Our target is a pectate lyase from leotiomyceta fungi, one of a family of enzymes that cleave plant pectin. The site lies near its C-terminal end, where exposed strands and their loops offer both backbone hydrogen bonds and hydrophobic side chains.

The target sequence: MKTTTLAGLLALVPGALAYNAYTGGLPVPTSTKTNSKVIEVKAGQVFDSGWARYDRGTGACNNQVEGDADAVFLLRSGATLRNVIIGKKQAEGTSARIAITIKNDVAGQQTNIVGGGAYHVSDKVVQHNGWGKHRQHLQFYVEDYGKLYWSCGNCSKQCKRNVYIDDVNARNGGELAGINSNYGDTATIKNACYTTAHQWQMYTGCAGGCEPAKAGYWSG

We start from this 65-residue minibinder: QEQRSNSMTISFTKDGDKQTFELYAVIKREKRAESLVEFLKRIFPNVVIEVKKTDDGYEIRARQA

The two are predicted to dock like this:
């Protein structure tokens, strides 16, 4: 029996160990994919790309379509997005206005984003339009973004939304969590390393077509 | 300039017409803890704030019914 076979087997366990080695920085994508249509993660499904990078292609981010159809991914109730990177090459400018939309999720259910990253997202990395909980954890990296998480302040029907953000690295963005002070929202933020101006932004939300008013933020 | 969060939970509760605010935070640096307290007093004039120094930092509990 040759010891080379055992050593070779250990060297062929890539990916998971490499992911842990990338903590605190922009992950190197394993492949790139361009999709002209939003990718739906159906209720209760887990979508794990193994660190592939996704974008909508040239022209999708030119403000031609607003709403959840602009997102790269659409998460339904209880869906999990795992190890997905959202972005374009630097020379192509803005990767998306909205990276991930959560919609039609229901109270008592939780959507999850586990690992991954996003960059060059001009408005919202996660737009939460539904009624469930959201948890984002385990080595998420984001750079050049507007908001990491936004609880919809102007949806036609409003509800409380709960977000849990743990173990993220966020650089050159506006806010980690935007939440409404008047709908029973909660935000828990732990173990975040960020260079943004503030951790969270309070909004006074208003149903149906308004622009939610900013109601203050702690700059620390 | 790089910033780090220690731990913070911000909770708004709505039960009919009754709204409440609660915050729990553990802030390691004293000046940042003081900054949070000053902010809460400015935004929520009737807030009740408790600060406790522990081995893990400054525990801050705030509530406004």
């Amino acid at each position: 029996m040759k010891t080379t076979t055992l050593a070779g087997l250990l060297a062929l366990v890539p990916g998971a160990l490499a992911y842990n080695a990338y903590t605190g920085g922009l992950p190197v994508p394993t492949s790139t994919k361009t999709n002209s249509k939003v990718i739906e993660v159906k209720a209760g499904q887990v979508f794990d790309s193994g660190w592939a990078r996704y974008d909508r292609g040239t022209g999708a981010c030119n403000n031609q379509v607003e709403g959840d159809a602009d997102a790269v991914f659409l998460l339904r109730s209880g869906a999990t997005l795992r190890n997905v990177i959202i972005g374009k090459k630097q020379a192509e400018g803005t990767s998306a206005r909205i990276a991930i939309t959560i919609k039609n999720d229901v109270a008592g259910q939780q959507t999850n984003i586990v690992g991954g990253g996003a960059y060059h997202v001009s408005d919202k990395v996660v737009q939460h339009n539904g009624w469930g909980k959201h948890r984002q954890h385990l080595q998420f990296y984001v750079e050049d973004y507007g908001k990491l998480y936004w609880s919809c302040g102007n949806c036609s029907k409003q509800c409380k939304r709960n977000v849990y953000i743990d173990d993220v690295n966020a650089r050159n963005g506006g806010e980690l969590a935007g939440i409404n002070s008047n709908y029973g929202d909660t935000a828990t933020i732990k173990n975040a390393c960020y260079t943004t101006a503030h951790q969270w932004q309070m909004y006074t939300g208003c149903a149906g077509g308004c622009e939610p008013a900013k109601a203050g933020y702690w700059s620390g | 300039q790089e910033q780090r969060s220690n731990s913070m939970t911000i909770s708004f509760t709505k039960d009919g017409d009754k709204q409440t605010f609660e915050l729990y935070a553990v802030i390691k640096r004293e000046k940042r803890a003081e900054s949070l307290v000053e902010f809460l007093k400015r935004i929520f004039p009737n807030v009740v704030i408790e600060v406790k120094k522990t081995d893990d930092g400054y525990e801050i509990r705030a509530r406004q019914a």

All the structures and binding effects here are predictions, not measurements, and may be mistaken.

At the outset, the binder's first two strands pair with the target backbone between D185 and Y194. Binder M8 and I10 lie against target W200, binder F12 sits among target I179, S181, G184 and M202, and the binder's helix covers target W218. Every replacement is made in the binder, and residues numbered above 65 always belong to the target.

## Trial 1: S7E

S7E is expected to enhance affinity. The serine, on the second strand, only grazes target I189 and K190, whereas the glutamate rests against K190. A longer, negative side chain plausibly suits that lysine, although no salt bridge appears. Binder S5 and N6 also gain backbone hydrogen bonds to target N191. We carry S7E forward.

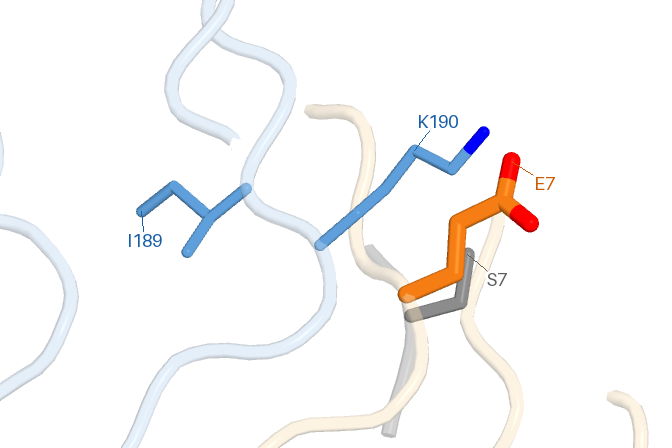
S7E beside target I189 and K190, with the old side chain gray, the new one orange and target residues blue. Here and below, any dashes link polar atoms that lie close in one sampled model; the text follows the consensus of the predictions, so the two can differ.

## Trial 2: E7M+F12M

The calculation disfavors E7M+F12M. M7 touches target T188 as well as K190, but gives up the negative charge. Farther along the strand, M12 keeps the backbone bond to target D185 yet no longer reaches I179, and binder F44 loses target M202. Methionine may fill this hollow less well than a ring, though either replacement could be responsible. We keep neither.

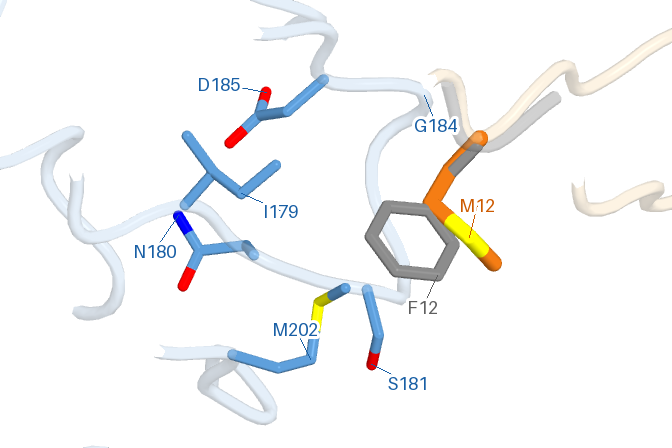
F12M among target I179, S181, G184, D185 and M202.

## Trial 3: Q1N+M8Y

Q1N+M8Y is predicted to be very harmful. At the binder's tip, N1 settles against target T195, which glutamine only brushed. Y8 hydrogen-bonds to the backbone of target Q199 and W200, but loses methionine's contact with W218, while binder S5 loses its bonds to N191 and Q199. Perhaps the rigid ring disturbs the neighboring strand pairing, but it is not tested alone. The pair is dropped.

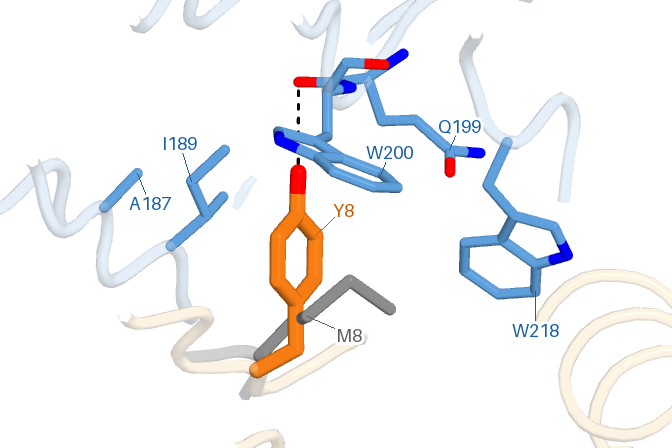
M8Y with target I189, Q199, W200 and W218.

## Trial 4: Q3K+F39S

With Q3K+F39S, the design is more likely to bind, by the model. On the first strand, K3 keeps its backbone pairing with target Y194, gives up a side-chain hydrogen bond there, and reaches G220. That is the target's last residue, whose carboxylate could suit a lysine.

In the helix, F39 lay against target W200, Y217 and W218. Serine keeps W218 and hydrogen-bonds to S219, while binder I43 gains contact with W200 and G216. The smaller residue may let the helix settle differently. We can't divide the credit, and both replacements join the best design so far.

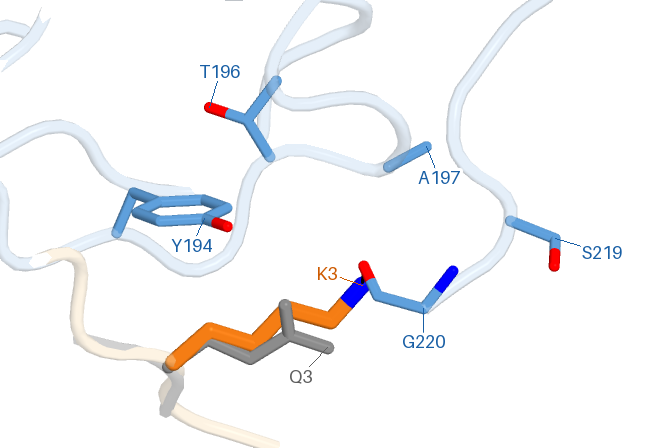
Q3K near target Y194, S219 and G220.

## Trial 5: M8L

M8L is predicted to be harmless, but no improvement. Leucine preserves the backbone bond to target I189 and the contact with W218, and adds W200. Elsewhere, binder I10 loses target I179 and binder F21 loses M202. Either aliphatic side chain seems to suit these tryptophans, and methionine stays.

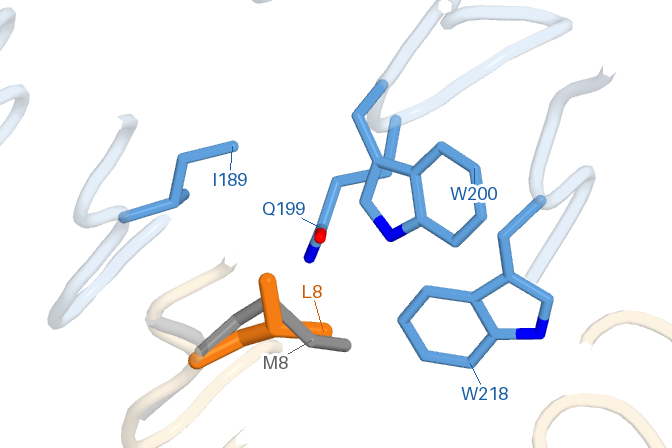
M8L beside target I189, Q199, W200 and W218.

## Trial 6: S5I

S5I is expected to leave affinity about the same. The serine, on the first strand, hydrogen-bonds to target Q199. Isoleucine cannot, but it nestles among I189, Y194, Q199 and W218 and preserves the backbone pairing. Hydrophobic contact apparently makes up for the lost bond. We stay with serine.

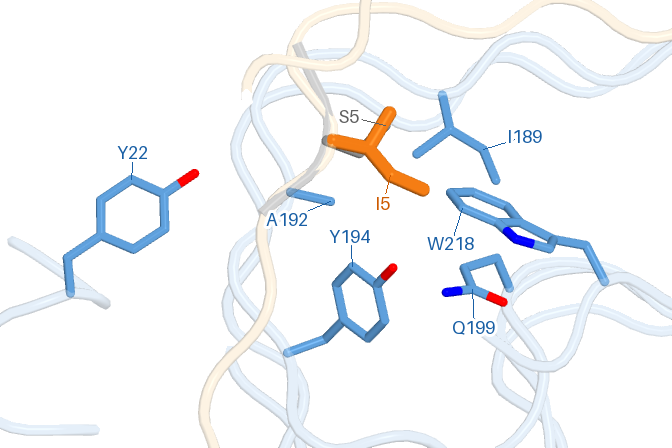
S5I among target I189, A192, Y194, Q199 and W218.

## Trial 7: L36M

L36M is expected to reduce affinity sharply. Leucine sits in the helix against target W218, and with methionine the model cannot place the binder reliably, so we have no new contacts to read. Leucine's compact, branched shape may matter for the fit or for the binder's own fold. Since this replacement is made alone, the sensitivity belongs to position 36, and leucine stays.

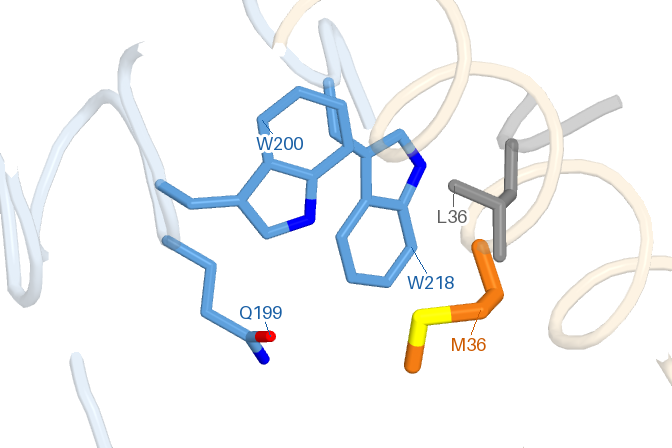
L36M laid onto the earlier design's pose, beside target Q199, W200 and W218.

## Trial 8: S5T+S39F

S5T+S39F is expected to hurt. T5 retains serine's bonds and adds one to target Y194. Restoring F39 brings back contact with target W200 and Y217, but removes that position's hydrogen bonds to S219, and binder I43 loses W200 and G216. This reverses changes from trial 4 and supports a small polar residue at 39, although threonine could contribute to the loss. Neither is kept.

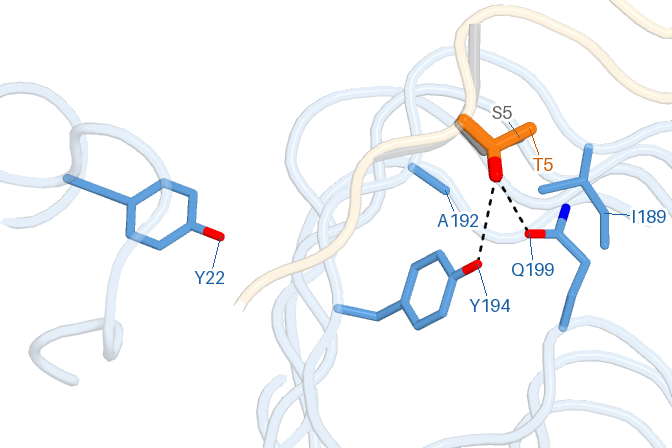
S5T with target I189, A192, Y194 and Q199.

## Trial 9: F12N+R32P

By the model, F12N+R32P is far less likely to bind, and no dependable arrangement of the complex emerges. Asparagine puts a small polar group where F12 met target I179 and M202. Proline removes an arginine that lay against target W218 and hydrogen-bonded to Y194 and G220, and it may also distort the helix. Either could be enough, and we discard both.

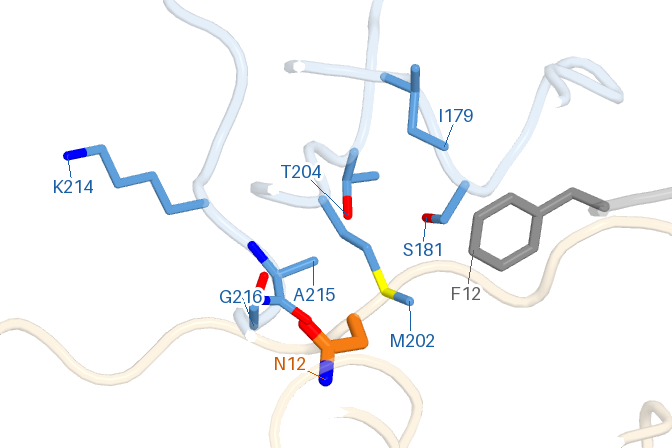
F12N laid onto the earlier design's pose, near target I179, S181 and M202.

## Trial 10: S5M+F12P

S5M+F12P is disfavored by the calculation. M5 trades the hydrogen bond to target Q199 for contact with I189 and W218. P12 still touches target I179, S181 and M202, but loses G184 and the backbone bond to D185. Proline has no amide hydrogen to donate, making it the likelier cause in a pairing strand. The best design so far stands.

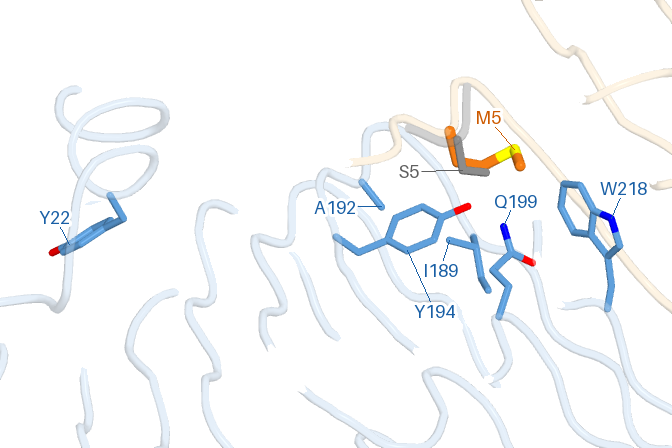
S5M among target I189, Y194, Q199 and W218.

## Trial 11: S35M+I43H

S35M+I43H is expected to hurt badly. Both positions are in the helix, where S35 hydrogen-bonded to target W218 and I43 rested on W200, M202, G216 and Y217. Neither new side chain keeps a consistent hold on the target. Methionine cannot replace the hydroxyl, and histidine is probably too polar for that hydrophobic surface, but their effects aren't separated. We drop both.

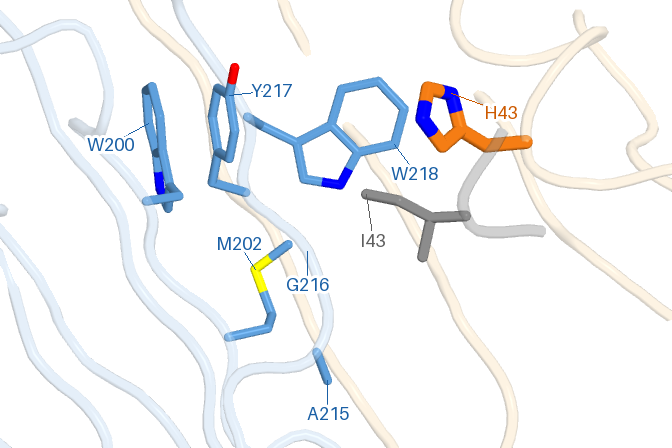
I43H near target W200, M202, G216 and Y217.

## Trial 12: N6K+Q19T

N6K+Q19T is predicted to be helpful. K6, in the loop between the first two strands, makes the same backbone bond to target N191 as asparagine. On the third strand, T19 gives up contact with target N182 and just skims S181. Binder M8 regains target W200, but the contacts offer little explanation for the gain. Both replacements are carried forward.

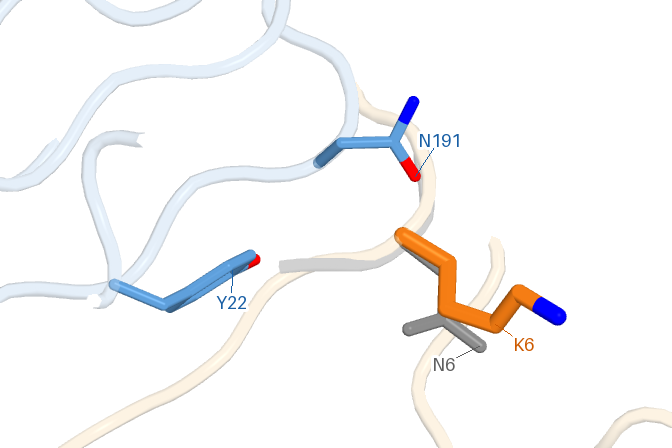
N6K beside target Y22 and N191.

## Trial 13: M8L+T13H

The calculation neither favors nor disfavors M8L+T13H. Leucine reproduces methionine's contacts with target Q199, W200 and W218, consistent with trial 5. Histidine, like threonine, only brushes target G184, so position 13 seems peripheral. We adopt neither.

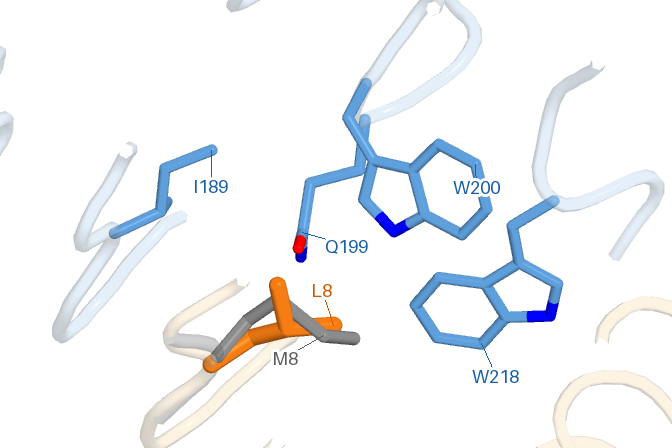
M8L against target I189, Q199, W200 and W218.

## Trial 14: S5I+T20L

S5I+T20L is expected to reduce affinity. I5 again exchanges the bond to target Q199 for nonpolar contact, this time without reaching W218. Position 20, on the third strand, has no lasting target contact with either side chain. Since S5I was neutral earlier, we might suspect T20L of affecting the binder's fold, but the background has changed and the contacts don't settle it. The pair is set aside.

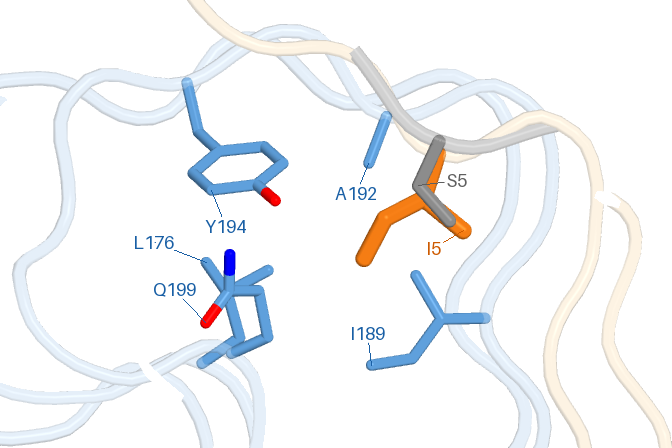
S5I with target I189, A192, Y194 and Q199.

## Trial 15: S5I+F12P

The calculation strongly disfavors S5I+F12P. I5 makes the same contacts as in trial 14, while P12 again loses target G184 and the backbone bond to D185. Both designs with this proline fare worse, and S5I alone was tolerated, which points toward broken strand pairing. We keep neither replacement.

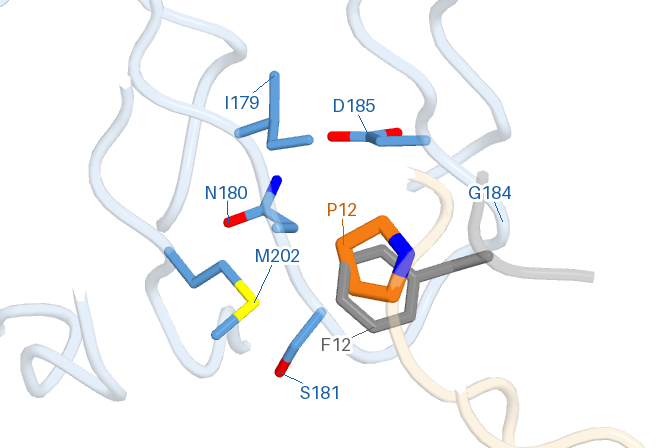
F12P among target I179, S181, G184, D185 and M202.

## What this target wants

The best design overall comes from trial 12 and carries Q3K+N6K+S7E+Q19T+F39S. It is predicted to bind far better than the starting design, with a confidently modelled interface.

Its sequence: QEKRSKEMTISFTKDGDKTTFELYAVIKREKRAESLVESLKRIFPNVVIEVKKTDDGYEIRARQA

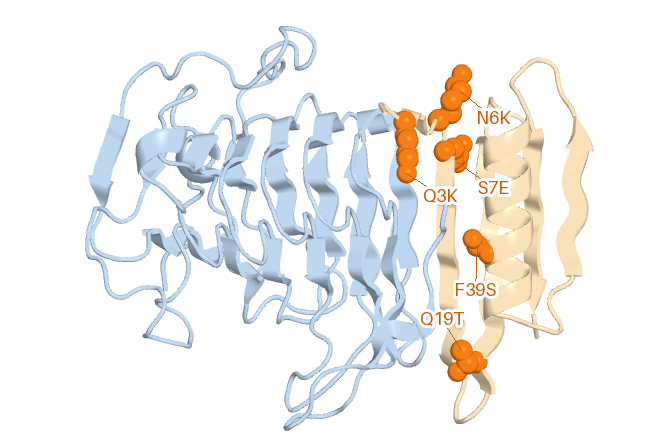
The final complex, with the target pale blue, the binder pale orange and side chains that differ from the start as orange spheres.

The predictions favor unbroken backbone pairing from binder K3 to F12, along target Y194 to D185. On those strands, they favor glutamate at 7 beside target K190, methionine or leucine at 8 against W200 and W218, and phenylalanine at 12 against I179 and M202. Position 5 accepts serine or, on its own, isoleucine. The lysines at 3 and 6 and threonine at 19 belong to favored pairs, with their individual worth unknown.

In the helix, the predictions favor leucine at 36 against target W218, small hydroxyl side chains at 35 and 39 for W218 and S219, and hydrophobic I43 over W200, with R32 reaching Y194 and G220. The clearest things to avoid are methionine at 36 and proline at 12. Tyrosine at 8, methionine or asparagine at 12, proline at 32, methionine at 35 and histidine at 43 also look risky, though each appears only alongside another replacement.